# Side-chain swaps in an antibody Fv against the toxin RelE

Target, the addiction module toxin RelE from Collinsella sp. AM13-34 (possibly one domain of it): MSVARFKVEFYDKTAEKEYLSLDGSVRAMVDKGIARLALRADEIGKPLSGLLAGCRELKFRTDGIRVIYRIRDGYFTCWFVG

Starting Fv: VH: EVQLVESGGGLVQPGGSLRLSCAASGFTISDYRIHWVRQAPGKGLEWVGWILQYDGETDYADSVKGRFTISADTSKNTAYLQMNSLRAEDTAVYYCARLPSDDTYWGQGTLVTVSS VL: DIQMTQSPSSLSASVGDRVTITCRASQDILDALAWYQQKPGKAPKLLIYSDDDLQSGVPSRFSGSGSGTDFTLTISSLQPEDFATYYCQQYFDLPFTFGQGTKVEIK

All structures and binding effects described here were computed, and none was measured. Numbering is sequential along each chain. Binder residues carry VH or VL, and residues without a chain label belong to the target.

The site spanned helices, a strand and loops, and was rich in basic side chains. In the starting model, VL aspartates paired with R36, K46, K59 and R61, while VH D55 paired with R5. The acidic D42 and E43 faced VH R33. CDR-L3 gathered around R40 and I44, and VL L30 lay against a hydrophobic patch of M29, L58 and F60.

Each variant was built on, and compared with, the best design so far, called the reference.

## VL D31->Q / VL Y91->W

Computed binding went down with VL D31->Q / VL Y91->W, so the starting design remained the reference. VL D31 had formed a salt bridge with K59, while VL Y91 had rested on I44 and hydrogen-bonded to R40 through its backbone. The variant could not be placed reliably. Either the lost charge or the bulkier ring could have been responsible.

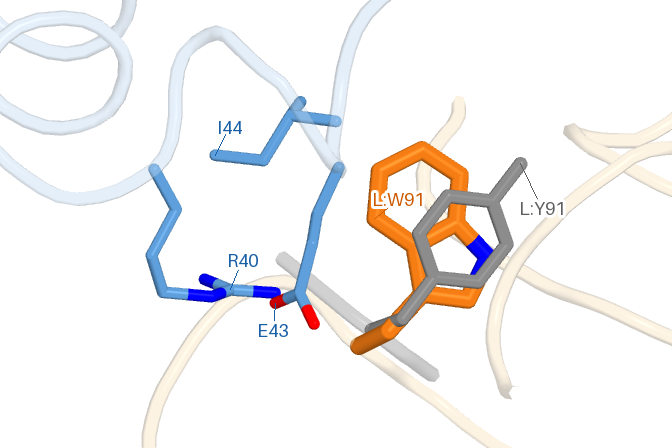
VL Y91->W overlaid on the earlier pose near target R40, E43 and I44, with the old side chain gray, the new one orange and target residues blue. These views use one predicted model apiece and draw its polar contacts as dashes; a bond that most other predictions lack is treated as absent in the text.

## VH P100->S / VL F92->Y

The pair VH P100->S / VL F92->Y left predicted binding about the same and was not kept. In CDR-H3, serine preserved proline's contact with E43 and added a hydrogen bond to the D42 backbone. Tyrosine engaged R36 and R40 just as phenylalanine had. Elsewhere, VH R33 gained a hydrogen bond to the L39 backbone and VL D31 lost its salt bridge with K59, so gains and losses may have cancelled.

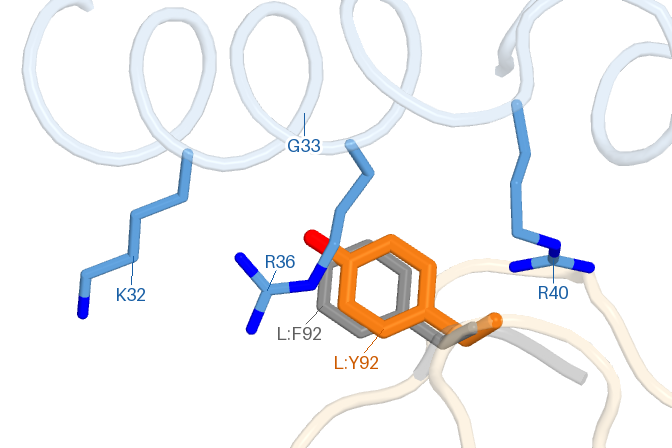
VL F92->Y beside target K32, G33, R36 and R40.

## VH L52->V / VH P100->Q

With VH L52->V / VH P100->Q, the modelled interaction got much stronger, and this variant became the reference. Where proline had met only E43, glutamine lay against both D42 and E43 and hydrogen-bonded to the D42 backbone. Its neighbor VH S101 gained hydrogen bonds to the backbone of E43 and G45, as did VH R33 to that of L39. In CDR-H2, valine gave up leucine's marginal contact with R5.

A longer polar side chain, free of proline's backbone restraint, plausibly fitted CDR-H3 better to this stretch of the target. Neither swap was tested alone, however.

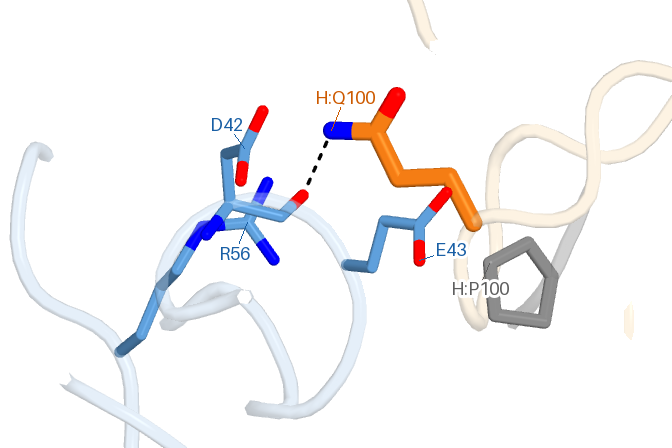
VH P100->Q with target D42, E43 and R56.

## VL Y91->F

On its own, VL Y91->F was computed to be strongly unfavorable and was dropped. Tyrosine had contacted I44 and R40, whereas the phenylalanine variant had no dependable binding geometry. The swap removed only a hydroxyl, which suggests that this group mattered. The contacts do not show why, since the hydrogen bond to R40 came from the binder's backbone.

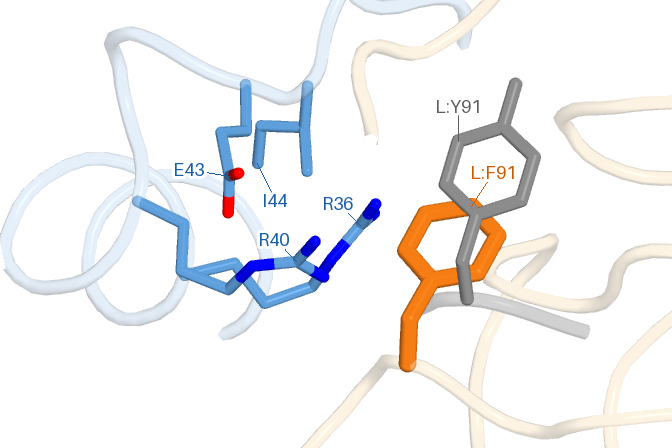
VL Y91->F among target R36, R40, E43 and I44.

## VH D55->K / VL Y91->F

Combining VH D55->K / VL Y91->F was predicted to impair binding severely, and the reference stood. VH D55 had no stable target partner in the reference, while VL Y91 sat at R40 and I44. The new complex was too uncertain to interpret, but the charge reversal evidently did not rescue the phenylalanine swap.

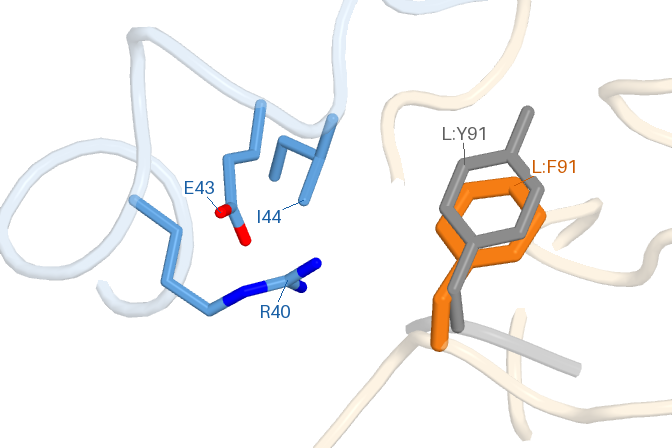
VL Y91->F near target R40, E43 and I44.

## VH D55->K

Computed binding also fell sharply with VH D55->K alone, which was discarded. Again, no trustworthy pose emerged. Although the aspartate lacked a steady contact in the reference, it had paired with R5 in the starting model. Repulsion between lysine and that arginine is therefore a reasonable guess.

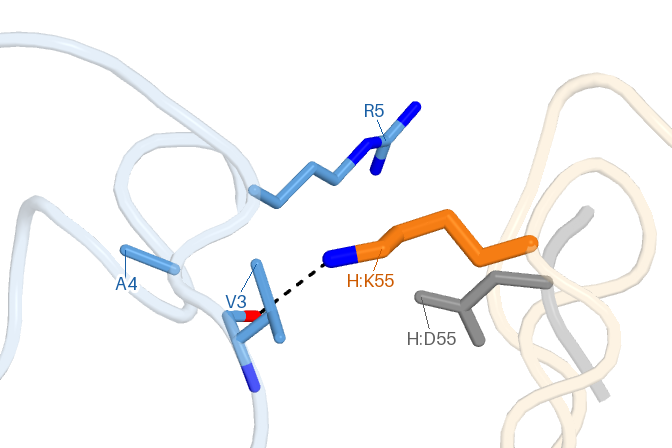
VH D55->K beside target V3, A4 and R5.

## VH E57->Q / VL Y91->F

The modelled interaction got much weaker with VH E57->Q / VL Y91->F, and neither swap was kept. VH E57 had lain against S2 and V3 and hydrogen-bonded to the V3 backbone. The variant's placement was unreliable, leaving its contacts unknown. Because VL Y91->F had been strongly unfavorable alone, this result says little about the glutamine.

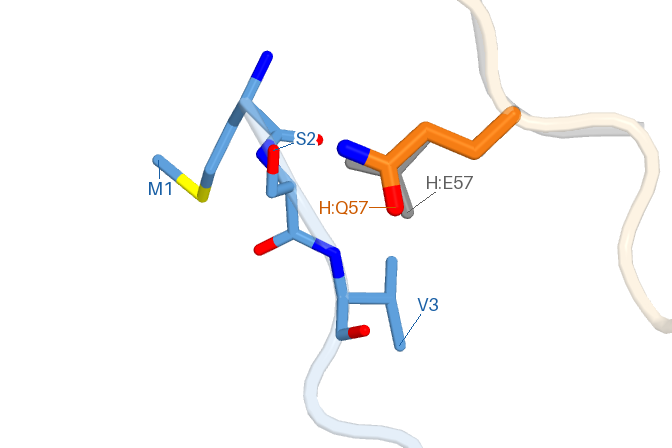
VH E57->Q overlaid on the earlier pose, with target M1, S2 and V3.

## VH S101->A / VL D53->S

VH S101->A / VL D53->S was predicted to improve binding, and both swaps entered the reference. Alanine gave up serine's hydrogen bonds to E43 and G45, only grazing those residues and P47. In CDR-L2, serine replaced aspartate's salt bridges to K46 and K59 with a hydrogen bond to K46. Nearby, VL S50 settled against K46 but lost its hydrogen bond to K59.

These contacts do not readily explain the gain. One possibility is that removing a carboxylate from a run of aspartates eased repulsion within the loop.

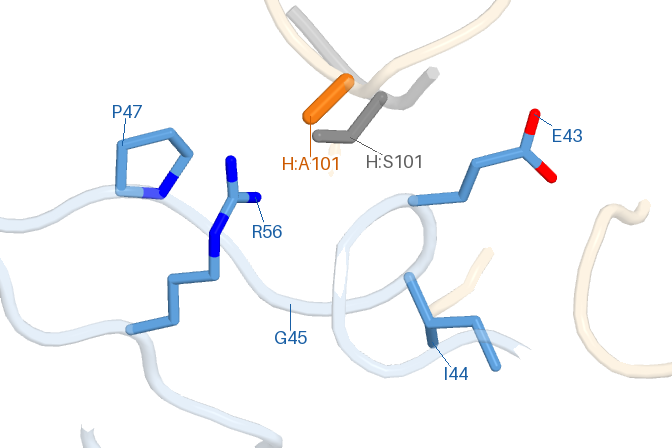
VH S101->A with target E43, I44, G45 and P47.

## VH L99->P / VL D51->K

Computed binding dropped steeply for VH L99->P / VL D51->K, so the pair was rejected. VL D51 had formed a salt bridge with R61, and lysine instead put a positive charge near K59. Proline brushed E43 as leucine had, but the adjacent VH Q100 lost its packing there. Charge repulsion seems a likely cause, though a stiffer CDR-H3 may have contributed.

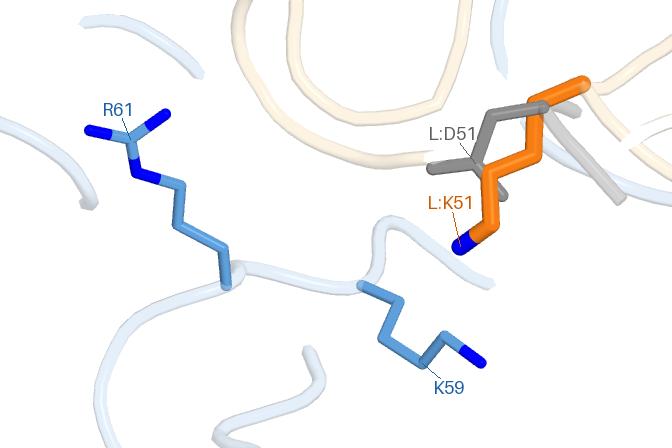
VL D51->K near target K59 and R61.

## VL Y49->N / VL F96->G

The swaps VL Y49->N / VL F96->G were computed to be highly unfavorable and were left behind. The framework tyrosine had only skimmed K46, while the phenylalanine had rested against R40. Neither replacement held a target contact. VH R33 also lost its links to L39 and D42, and VH H35 its hydrogen bond to E43. Removing the ring beside R40 may have unsettled this neighboring polar network.

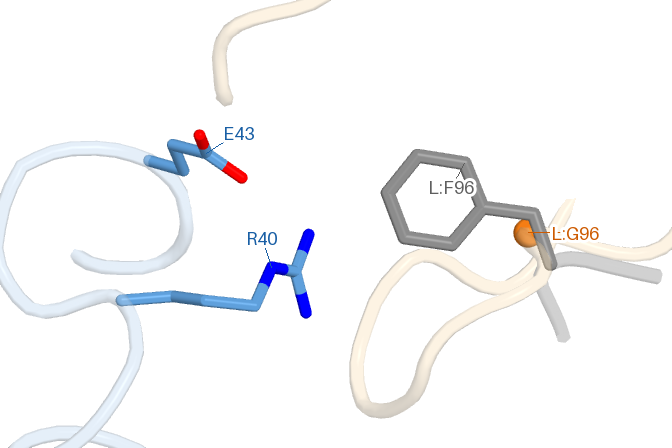
VL F96->G beside target R40 and E43.

## VH Q100->H / VL Y91->V

A much weaker modelled interaction followed VH Q100->H / VL Y91->V, and the reference was unchanged. Histidine reproduced glutamine's contacts with D42 and E43. Valine kept the backbone hydrogen bond to R40 but no longer reached I44. The hydrogen bonds from VH H35 to E43 and VL F92 to R40 also disappeared. This points toward the missing tyrosine, without clearing the histidine.

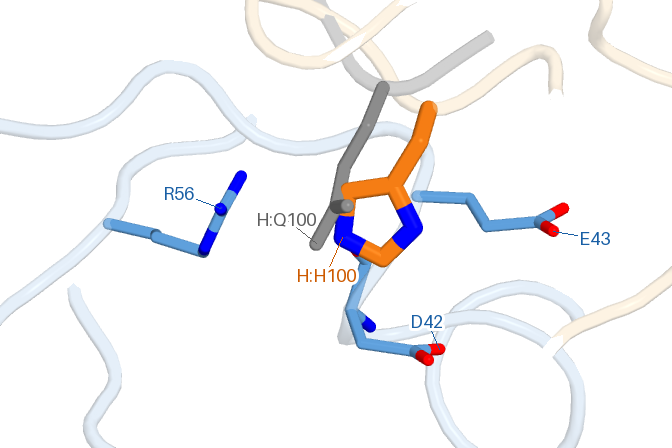
VH Q100->H with target D42, E43 and R56.

## VH E57->D / VH A101->L

With VH E57->D / VH A101->L, computed binding went far down, and the variant was set aside. Aspartate traded a faint contact with V3 for a salt bridge with R5, and leucine pressed against E43, I44 and P47 where alanine had made only light contact. Meanwhile, VH Q100 lost its packing on D42, and hydrogen bonds from VL D28 to T62 and VL D31 to K59 vanished. The local gains may have come at the cost of shifting the whole Fv.

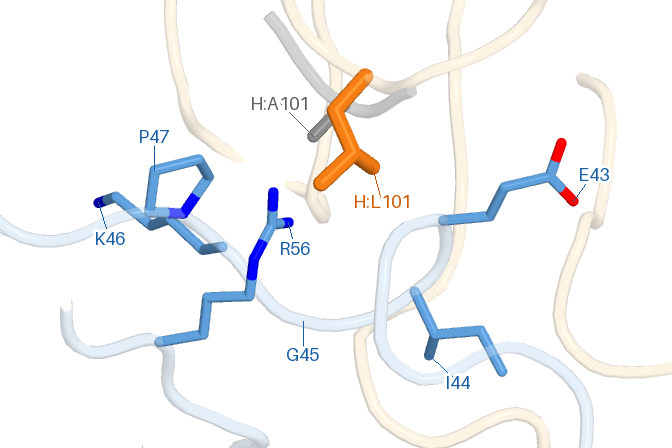
VH A101->L along target E43, I44, G45, K46 and P47.

## VH E57->W / VL S53->Y

VH E57->W / VL S53->Y was predicted to impair binding greatly and was not carried forward. Tryptophan merely grazed R5, as glutamate had V3. Tyrosine exchanged serine's hydrogen bond to K46 for packing against K46 and K59 and a hydrogen bond to target E57. CDR-L1 again lost hydrogen bonds to T62 and the K59 backbone, suggesting that the added bulk disturbed its seating.

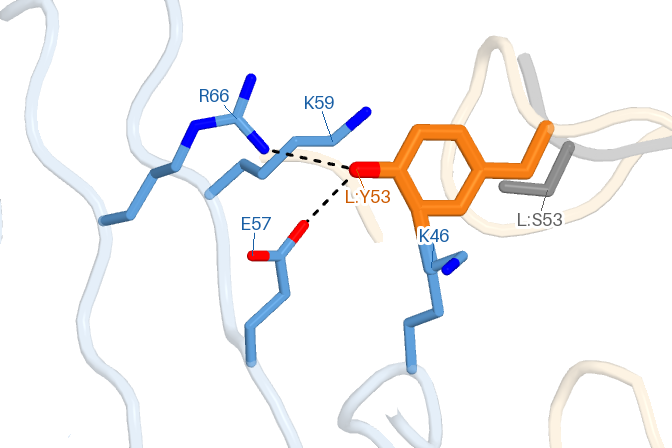
VL S53->Y among target K46, E57, K59 and R66.

## VH Y54->S / VL D51->A

The modelled interaction weakened sharply with VH Y54->S / VL D51->A, so the reference held. Tyrosine had lain against R5 and aspartate had paired with R61, but neither smaller residue kept a steady partner. CDR-L1 hydrogen bonds to K59 and T62 went too. Either swap could account for the drop, although both variants that removed VL D51 fared poorly.

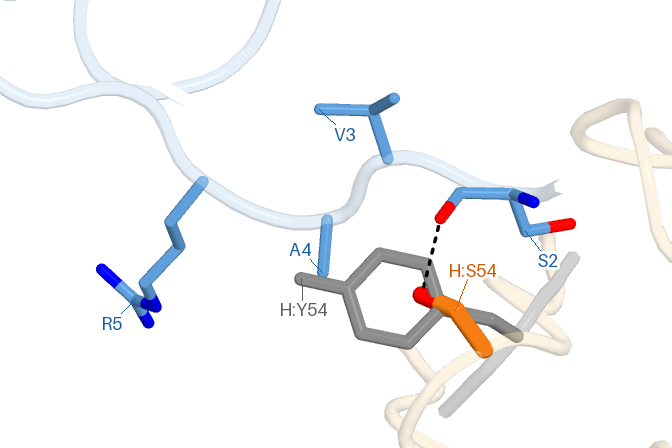
VH Y54->S near target S2, V3, A4 and R5.

## VH Y54->W / VL Y91->F

Together, VH Y54->W / VL Y91->F were computed to be very unfavorable and were discarded. Tryptophan retained the contact with R5. Phenylalanine kept the backbone hydrogen bond to R40 but lost the packing against I44. Given its earlier result alone, phenylalanine is the likelier culprit, perhaps because tyrosine's hydroxyl helped position the ring.

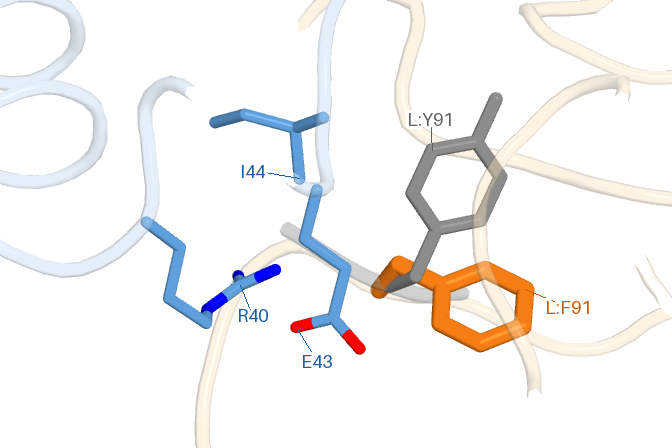
VL Y91->F with target R40, E43 and I44.

## VH R33->G / VH D55->T

Computed binding went down with VH R33->G / VH D55->T, and neither was retained. Despite lying near the like-charged R5, the CDR-H1 arginine had paired with D42, hydrogen-bonded to the L39 backbone and leaned on R40 and E43. Glycine scarcely reached E43. Threonine still touched R5 but could not form aspartate's salt bridge. Lost charge pairing probably outweighed the new contacts of VH E57 with S2 and V3.

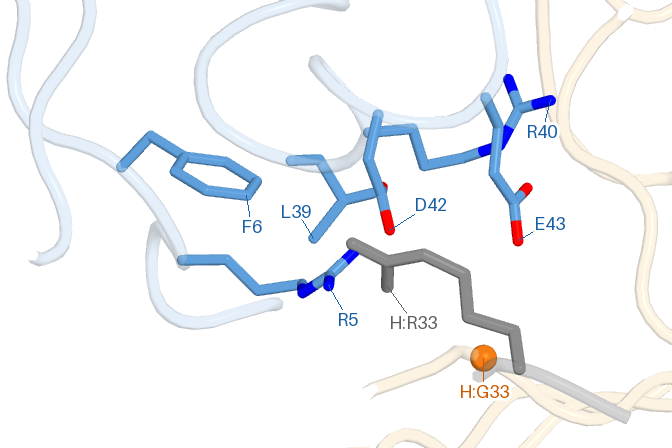
VH R33->G amid target R5, L39, R40, D42 and E43.

## VL A32->T

The single swap VL A32->T was predicted to improve binding and gave the new reference. Alanine in CDR-L1 had lightly touched I44, and threonine brushed L58 as well. VL S50 also regained its backbone hydrogen bond to K59. The slightly larger side chain may have filled spare room beside these hydrophobic residues, though its direct contacts stayed faint.

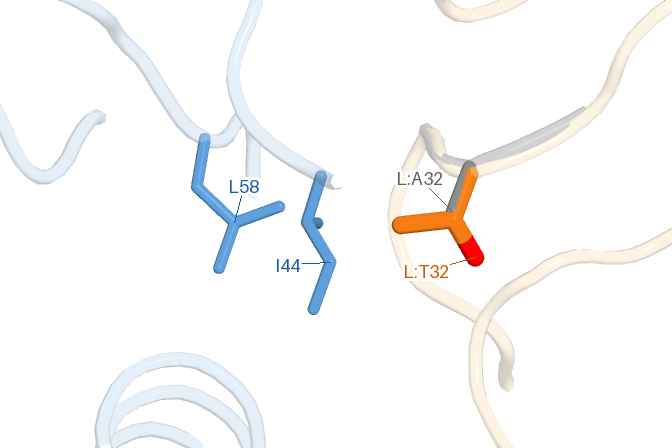
VL A32->T beside target I44 and L58.

## VH L52->V / VH P100->Q / VH S101->A / VL A32->T / VL D53->S

These accumulated swaps made up the best design overall, with a confidently modelled interface and far stronger predicted binding than the start.

Final Fv: VH: EVQLVESGGGLVQPGGSLRLSCAASGFTISDYRIHWVRQAPGKGLEWVGWIVQYDGETDYADSVKGRFTISADTSKNTAYLQMNSLRAEDTAVYYCARLQADDTYWGQGTLVTVSS VL: DIQMTQSPSSLSASVGDRVTITCRASQDILDTLAWYQQKPGKAPKLLIYSDDSLQSGVPSRFSGSGSGTDFTLTISSLQPEDFATYYCQQYFDLPFTFGQGTKVEIK

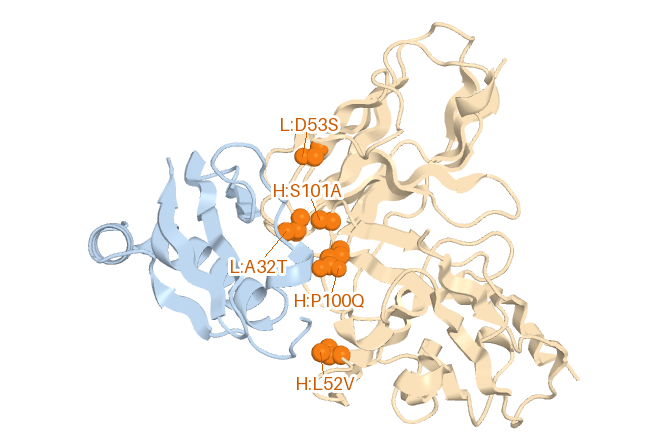
The whole final complex, with the target pale blue, the binder pale orange and side chains that differ from the start as orange spheres.

## What this target wants from a binder

The predictions favor polar partners for D42 and E43, supplied by VH R33, VH H35 and VH Q100, next to aromatic residues around R36, R40 and I44, namely VH W50, VL Y91, VL F92 and VL F96. The clearest preference is for tyrosine at VL 91, where even phenylalanine lowered computed binding.

On the basic surface, the favored design keeps aspartates at VL 31, VL 51 and VL 52 for K59 and R61, and at VL 93 for R36, while VL L30 covers the hydrophobic patch. Several of these positions were never varied, so their roles rest on modelled contacts alone. Small side chains are favored at VL 32 (threonine) and, as a pair, at VH 101 (alanine) and VL 53 (serine).

The predictions argue against lysine at VH 55 and, on evidence from paired swaps, against lysine at VL 51, glycine at VH 33 or VL 96, and bulk at VH 101 or VL 53. Extra local contacts did not raise computed binding when CDR-L1 lost its hydrogen bonds to K59 and T62, so a swap is best judged across the whole interface.